Antibody recognition of a salmonid laminin EGF-like domain

The target is a laminin EGF-like domain-containing protein from Salmoninae: MLCLCMPGYAGPQCARCAPGFYGNPMVIGSTCQPCHCHDNTDPNMLFSDCDGLTGECHSCMHNTAGTHCEICAPGFHGDAVTAKNCTSKTKRPLI

The starting antibody Fv, numbered sequentially along each chain, is: VH: EVQLVESGGGLVKPGGSLKLSCTASGFTFSDDKMSWVRQTPEKRLEWVAFIGSEGSRKYYPDTVKGRFTISRDNAENTLYLQMSSLKSEDTAIYYCARIGIGQMDYWGLGTTLTVSS VL: DIQMTQSPSSLSASLGGRVTITCKASQDIDERLAWYQHKPGKGPRLLIHYASYLAPGIPSRFSGSGSGRDYSFSISNLEPEDVATYYCLQTKNGVSFGAGTKLELK

The two are predicted to dock like this:
Amino acid sequence: MLCLCMPGYAGPQCARCAPGFYGNPMVIGSTCQPCHCHDNTDPNMLFSDCDGLTGECHSCMHNTAGTHCEICAPGFHGDAVTAKNCTSKTKRPLI
Amino acid sequence: EVQLVESGGGLVKPGGSLKLSCTASGFTFSDDKMSWVRQTPEKRLEWVAFIGSEGSRKYYPDTVKGRFTISRDNAENTLYLQMSSLKSEDTAIYYCARIGIGQMDYWGLGTTLTVSS
Amino acid sequence: DIQMTQSPSSLSASLGGRVTITCKASQDIDERLAWYQHKPGKGPRLLIHYASYLAPGIPSRFSGSGSGRDYSFSISNLEPEDVATYYCLQTKNGVSFGAGTKLELK
């Protein structure tokens, strides 16, 4: 008798999400979803880039921020997701 | 079925250049990060390049940085590796790999590069 | 760079037997470890990811365990198709492979 977990599920009784996925299968209505970090995480963590329960991305880089590295960090502006061009804002002029 | 097919390998003299291709099918190519890995004649596996799903984030080990460029064409479901300033140490079988489930889960059959005088 | 020390470099075992291969990392890799099977003329095949989880479609006679720096991989009920070279891979920090273990049946 063979019980295989669905893609994205792992562990005994498929009760946790596989690396690269997040969620809590023990909670009714919660499913394992792929991490969504827009390629803006730490380059040394290329293969697993979010918290397995919450989906919070690790170590947002490239001047990005937010739970999914989806916005520019404070002091930066641009488009973190599509153009990937978060750059520093112009300094305020002196009075 | 997921398939990755590498091509473009061959014999090149030291200092030469070559571009490898990898054609993907059986999955949504634009959703996945991709990598190149090579197997040396000594049977060691070495990571060579990484590219994000949209093609803007690229990473390399120091051994190839500045000489190799990974790229992708998501409209054509194709991954590339442009290699220049080739050395005898670059002689290897080159594999493309999809990064799924937090790991390189599907690999091609490989294409061989030989660098010799 | 994280170095992976894989042992043994080769081994020979009987059909139906059990073998164990180990990998030791130069620093803690927090179970970011995979095991691959590689046969000549084919691409590597993912067997185990995150130290202990079977990849889709992989038989349960393959298993992995470990934590910190020390990891093990085992094959039970050895079959002729298991003749291959096996590699560990860490992806905690960068990407580093073990040197490989060639498995033969006697």

All structures and binding outcomes here are computed, and none has been measured experimentally.

The first variant changes heavy-chain Tyr59 to Asn in CDR-H2. The starting design, its parent, has no reliable placement on the target, so the tyrosine has no assignable contacts. The two are predicted to bind about equally, and the variant's placement is also uncertain.

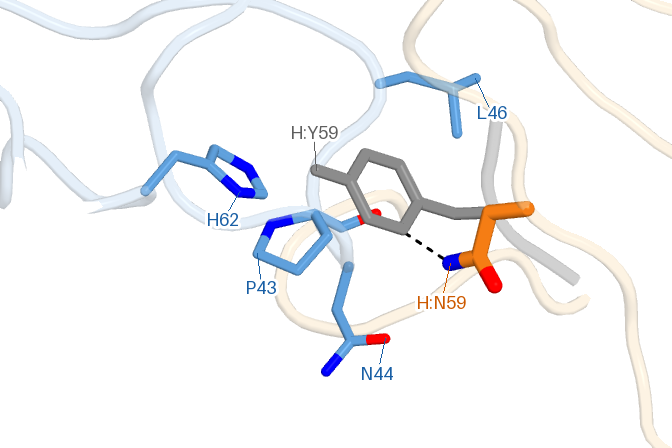
Heavy-chain Tyr59 to Asn with target Pro43, Asn44, Leu46 and His62, showing the old side chain in gray, the new in orange and the target in blue. Each close-up shows one of several predicted models, with close polar atoms joined by dashes; the description keeps to bonds found in a majority of the models.

Heavy-chain Ser56 to Trp alters another CDR-H2 residue without known partners. The predicted consequence is impaired binding. Neither design docks convincingly, so contacts cannot explain the difference.

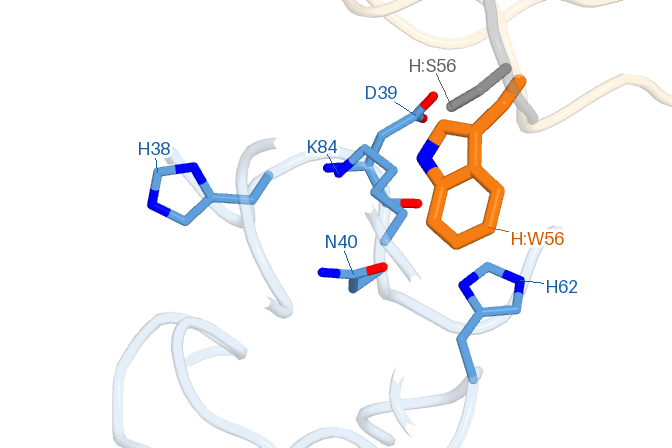
Heavy-chain Ser56 to Trp with target Asp39, Asn40, His62 and Lys84.

For light-chain His49 to Leu, at a framework position whose contacts are likewise undefined, the computed verdict is neutral. The binding mode stays unresolved.

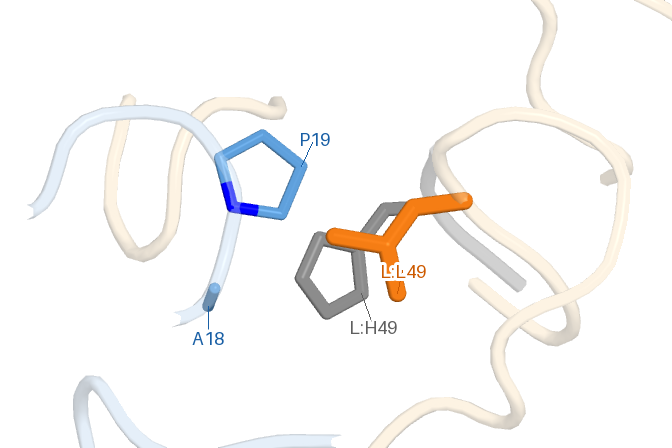
Light-chain His49 to Leu with target Ala18 and Pro19.

Heavy-chain Gly52 to Tyr in CDR-H2 is paired with light-chain Tyr53 to Asn in CDR-L2, neither old residue having established contacts. This variant is expected to surpass the parent by far, and it becomes the new parent. A defined complex emerges, with Tyr52 against target Asp39 and Leu46. Asn53 lies on target Ala10 and Gly11 and hydrogen-bonds to the glycine's backbone, which a short amide can readily approach. Neither edit can be credited alone.

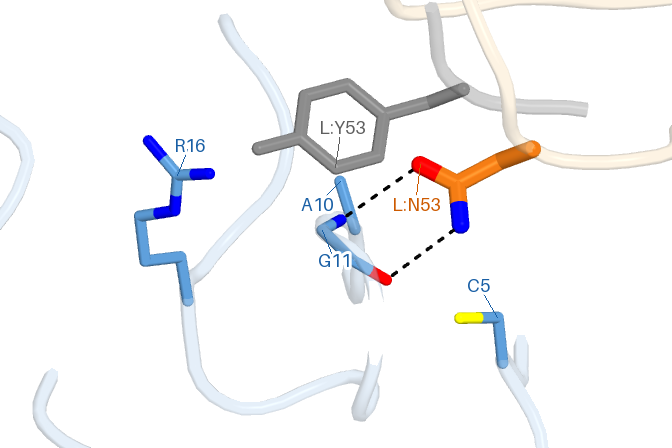
Light-chain Tyr53 to Asn with target Cys5, Ala10, Gly11 and Arg16.

Heavy-chain Tyr59 to Ile replaces a residue that now rests on target Pro43 and hydrogen-bonds to His62. Predicted binding is essentially unchanged, and the parent stays. Isoleucine keeps only the proline contact, suggesting that the hydrogen bond is dispensable.

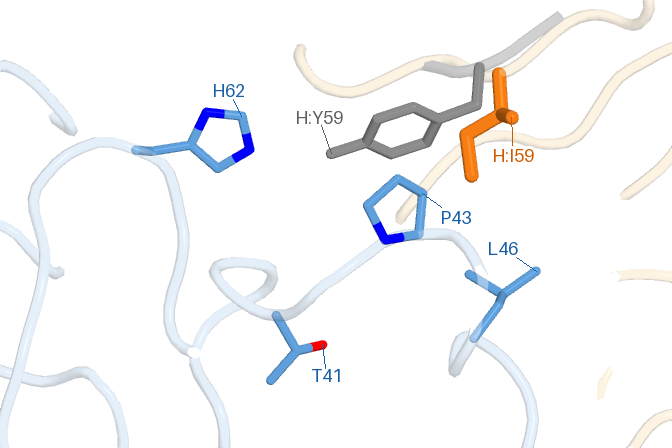
Heavy-chain Tyr59 to Ile with target Thr41, Pro43, Leu46 and His62.

Heavy-chain Phe50 to Leu and Ile101 to Ser together alter a CDR-H2 contact with target Leu46 and a CDR-H3 contact with Pro7. The variant is predicted to bind far more weakly, and it no longer docks reliably. Reduced nonpolar surface is a plausible cause, though the two effects are not separated.

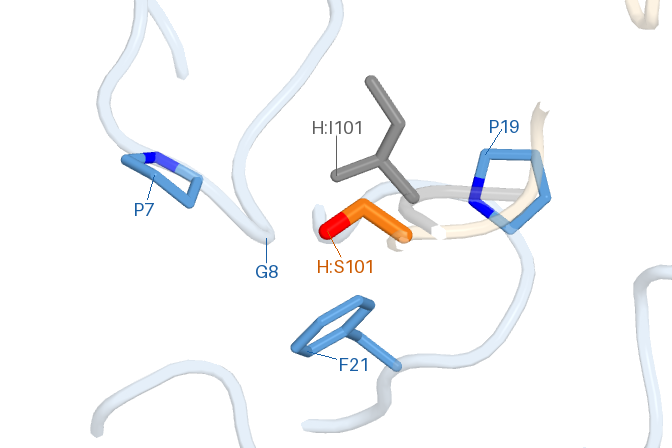
Heavy-chain Ile101 to Ser with target Pro7, Gly8, Pro19 and Phe21.

Heavy-chain Gln103 to Phe changes a CDR-H3 residue that only grazes target Phe47. The modelled result is severe impairment, with no dependable binding mode. Two neighboring aromatic rings can stack, but there may be no room for another here.

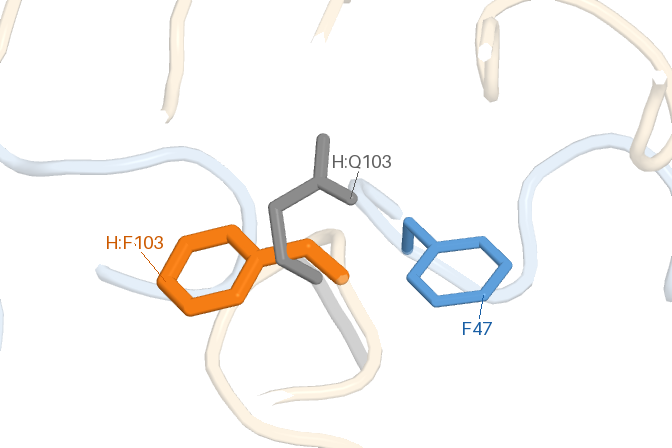
Heavy-chain Gln103 to Phe, overlaid on the parent's pose, with target Phe47.

The next variant combines heavy-chain Arg57 to Asn and Ile99 to Phe. The arginine hydrogen-bonds to target Asn40 and the Asp39 backbone while lying against Asp39, His62 and Lys84. The isoleucine contacts target Leu46 and Phe47. The computed verdict is strongly unfavorable, and the defined complex disappears. Asparagine may be too short to maintain the polar network, phenylalanine may crowd the nonpolar patch, or both.

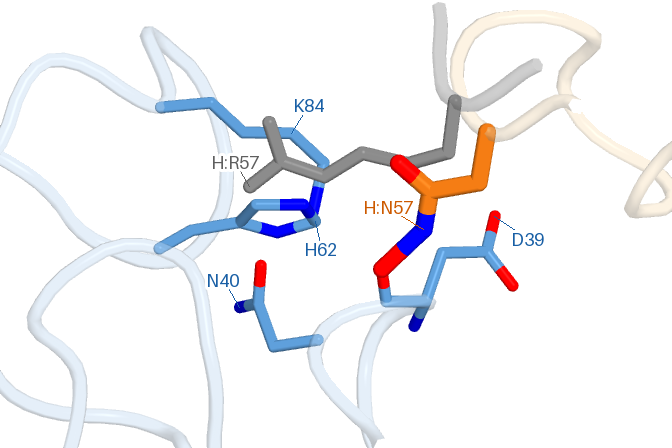
Heavy-chain Arg57 to Asn with target Asp39, Asn40, His62 and Lys84.

Heavy-chain Tyr59 to Val accompanies Gly102 to Ile. The tyrosine engages target Pro43 and His62, while the CDR-H3 glycine brushes Pro19 and Phe47. The variant is expected to fall short of the parent. Val59 only skims target Pro43 and Asn44, Ile102 meets Phe21, and the antibody shifts. Light-chain Arg32 gains a salt bridge to target Asp49, but heavy-chain Lys33 and Tyr52 leave Leu46, and Ile101 leaves Pro7. Since position 59 tolerates isoleucine, bulk at 102 is the likelier cause, although it is not tested alone.

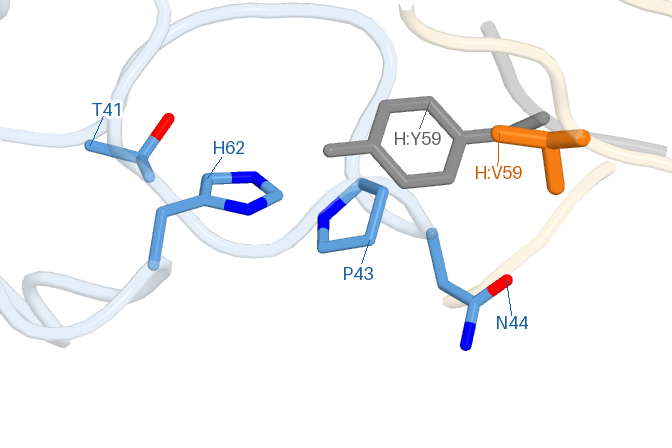
Heavy-chain Tyr59 to Val with target Thr41, Pro43, Asn44 and His62.

Light-chain Tyr50 to Asn replaces a CDR-L2 ring that spans target Ala10, Gly11, Arg16 and Pro19 and hydrogen-bonds to the arginine. Predicted binding drops sharply, and the placement becomes uncertain. A small amide presumably cannot cover so broad a surface.

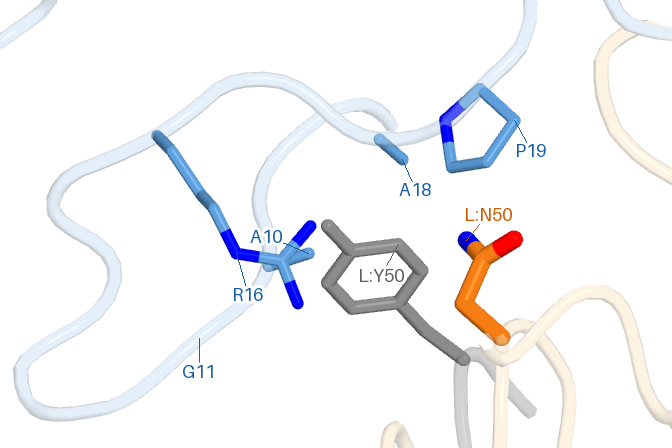
Light-chain Tyr50 to Asn with target Ala10, Gly11, Arg16, Ala18 and Pro19.

Light-chain Ser52 to Met changes a CDR-L2 residue with no consistent target contact. The variant is predicted to bind more tightly and becomes the parent. Methionine reaches target Gly11 and Pro12, and light-chain Asn53 adds a hydrogen bond to the Cys3 backbone, although heavy-chain Ile101 loses Pro7. The flexible nonpolar side chain probably helps by covering surface that serine cannot reach.

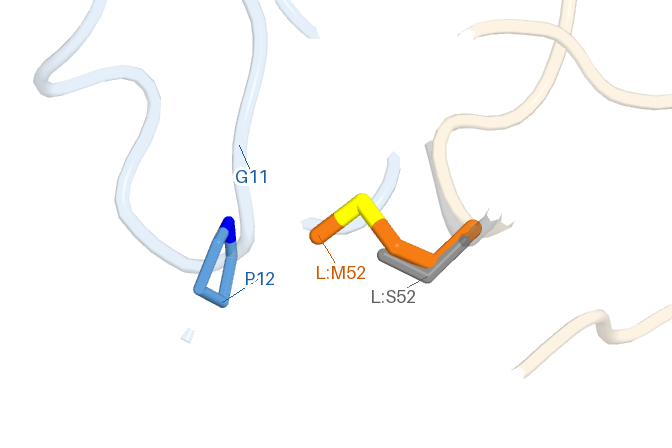
Light-chain Ser52 to Met with target Gly11 and Pro12.

Heavy-chain Tyr52 to Ser removes a ring that contacts target Asp39 and Leu46 and hydrogen-bonds to the Thr41 backbone. Modelled binding is enhanced, and this edit is also carried forward. Serine retains only the Asp39 contact. Elsewhere, heavy-chain Ser56 meets target Lys84, Tyr59 meets Leu46 and Ile101 regains Pro7, while Lys33 loses Leu46 and Phe50 loses Phe47. The smaller residue may let its neighbors settle more closely.

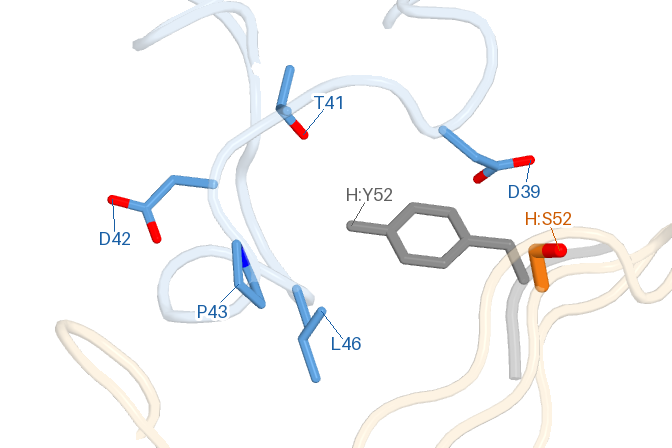
Heavy-chain Tyr52 to Ser with target Asp39, Thr41, Pro43 and Leu46.

For heavy-chain Ser52 to Ile, at that same contact with target Asp39, the predicted verdict is unfavorable. Isoleucine touches both Asp39 and Lys84, but heavy-chain Ser56 and Arg57 lose their respective packing against those residues in reverse order: the serine leaves Lys84 and the arginine leaves Asp39. Arg57 also ends up near the like charge of Lys84. A branched hydrocarbon seems to disturb this charged cluster.

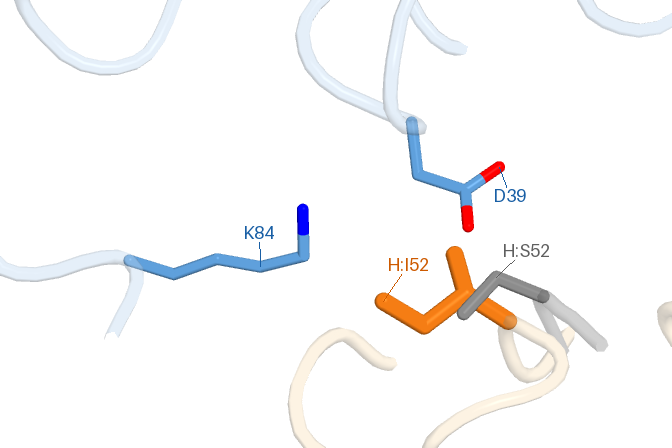
Heavy-chain Ser52 to Ile with target Asp39 and Lys84.

Light-chain Glu31 to Asp shortens a CDR-L1 side chain that forms a salt bridge with target Arg16. The variant is expected to roughly equal the parent, which is retained. Aspartate makes no lasting contact, and light-chain Tyr50 loses its packing on Arg16, so these interactions appear to contribute little.

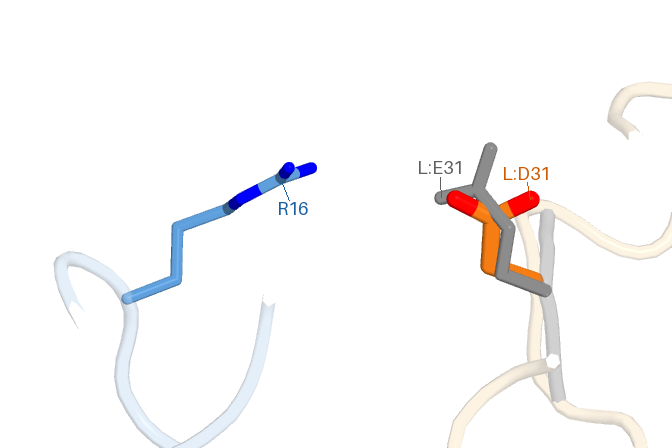
Light-chain Glu31 to Asp with target Arg16.

Heavy-chain Phe50 to Leu, now made alone, replaces the ring lying on target Leu46. Predicted binding decreases, and the parent stays. Leucine touches both Leu46 and Phe47, and heavy-chain Lys33 gains a hydrogen bond to the Leu46 backbone while Tyr59 loses its bond to His62. These contacts do not clearly explain the decline, though the flat ring may fit better.

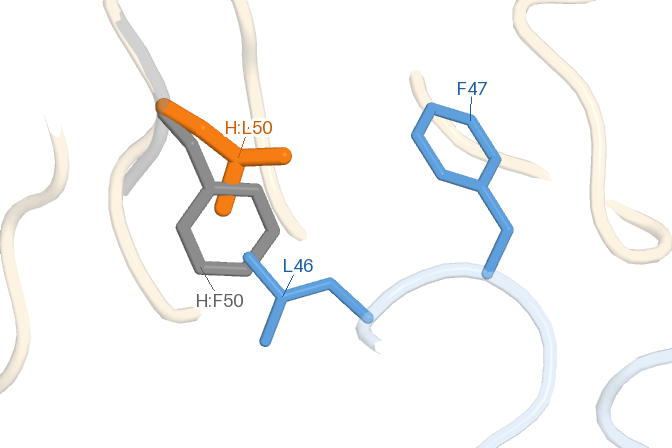
Heavy-chain Phe50 to Leu with target Leu46 and Phe47.

The best design overall carries heavy-chain Gly52 to Ser with light-chain Ser52 to Met and Tyr53 to Asn. It is predicted to bind far better than the start, with moderate confidence in its interface: VH: EVQLVESGGGLVKPGGSLKLSCTASGFTFSDDKMSWVRQTPEKRLEWVAFISSEGSRKYYPDTVKGRFTISRDNAENTLYLQMSSLKSEDTAIYYCARIGIGQMDYWGLGTTLTVSS VL: DIQMTQSPSSLSASLGGRVTITCKASQDIDERLAWYQHKPGKGPRLLIHYAMNLAPGIPSRFSGSGSGRDYSFSISNLEPEDVATYYCLQTKNGVSFGAGTKLELK

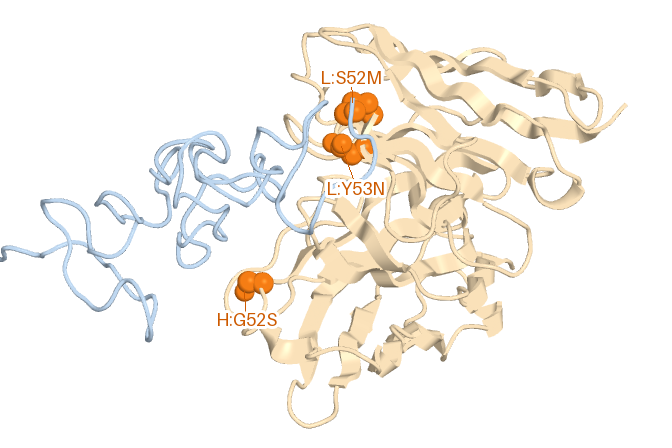
The final complex, with the target in pale blue, the antibody in pale orange and side chains differing from the start as orange spheres.

Along the target's N-terminal loops, the predictions favor a broad ring at light-chain 50 and a long nonpolar residue at 52. The best design also has a short amide at light-chain 53, bonding to the target backbone at Cys3 and Gly11.

Around target Leu46 and Phe47, they favor phenylalanine at heavy-chain 50. At the charged cluster of Asp39 and Lys84, they favor serine over tyrosine or isoleucine at heavy-chain 52, alongside Arg57 and the salt bridges from Lys33 to Asp39 and Asp49. Evidence for keeping heavy-chain Arg57, Ile99, Ile101 and Gly102 comes only from paired edits, while heavy-chain 59 and light-chain 31 tolerate some change. The predictions argue against shrinking light-chain Tyr50 or heavy-chain Phe50, and against adding bulk at heavy-chain 56 or 103.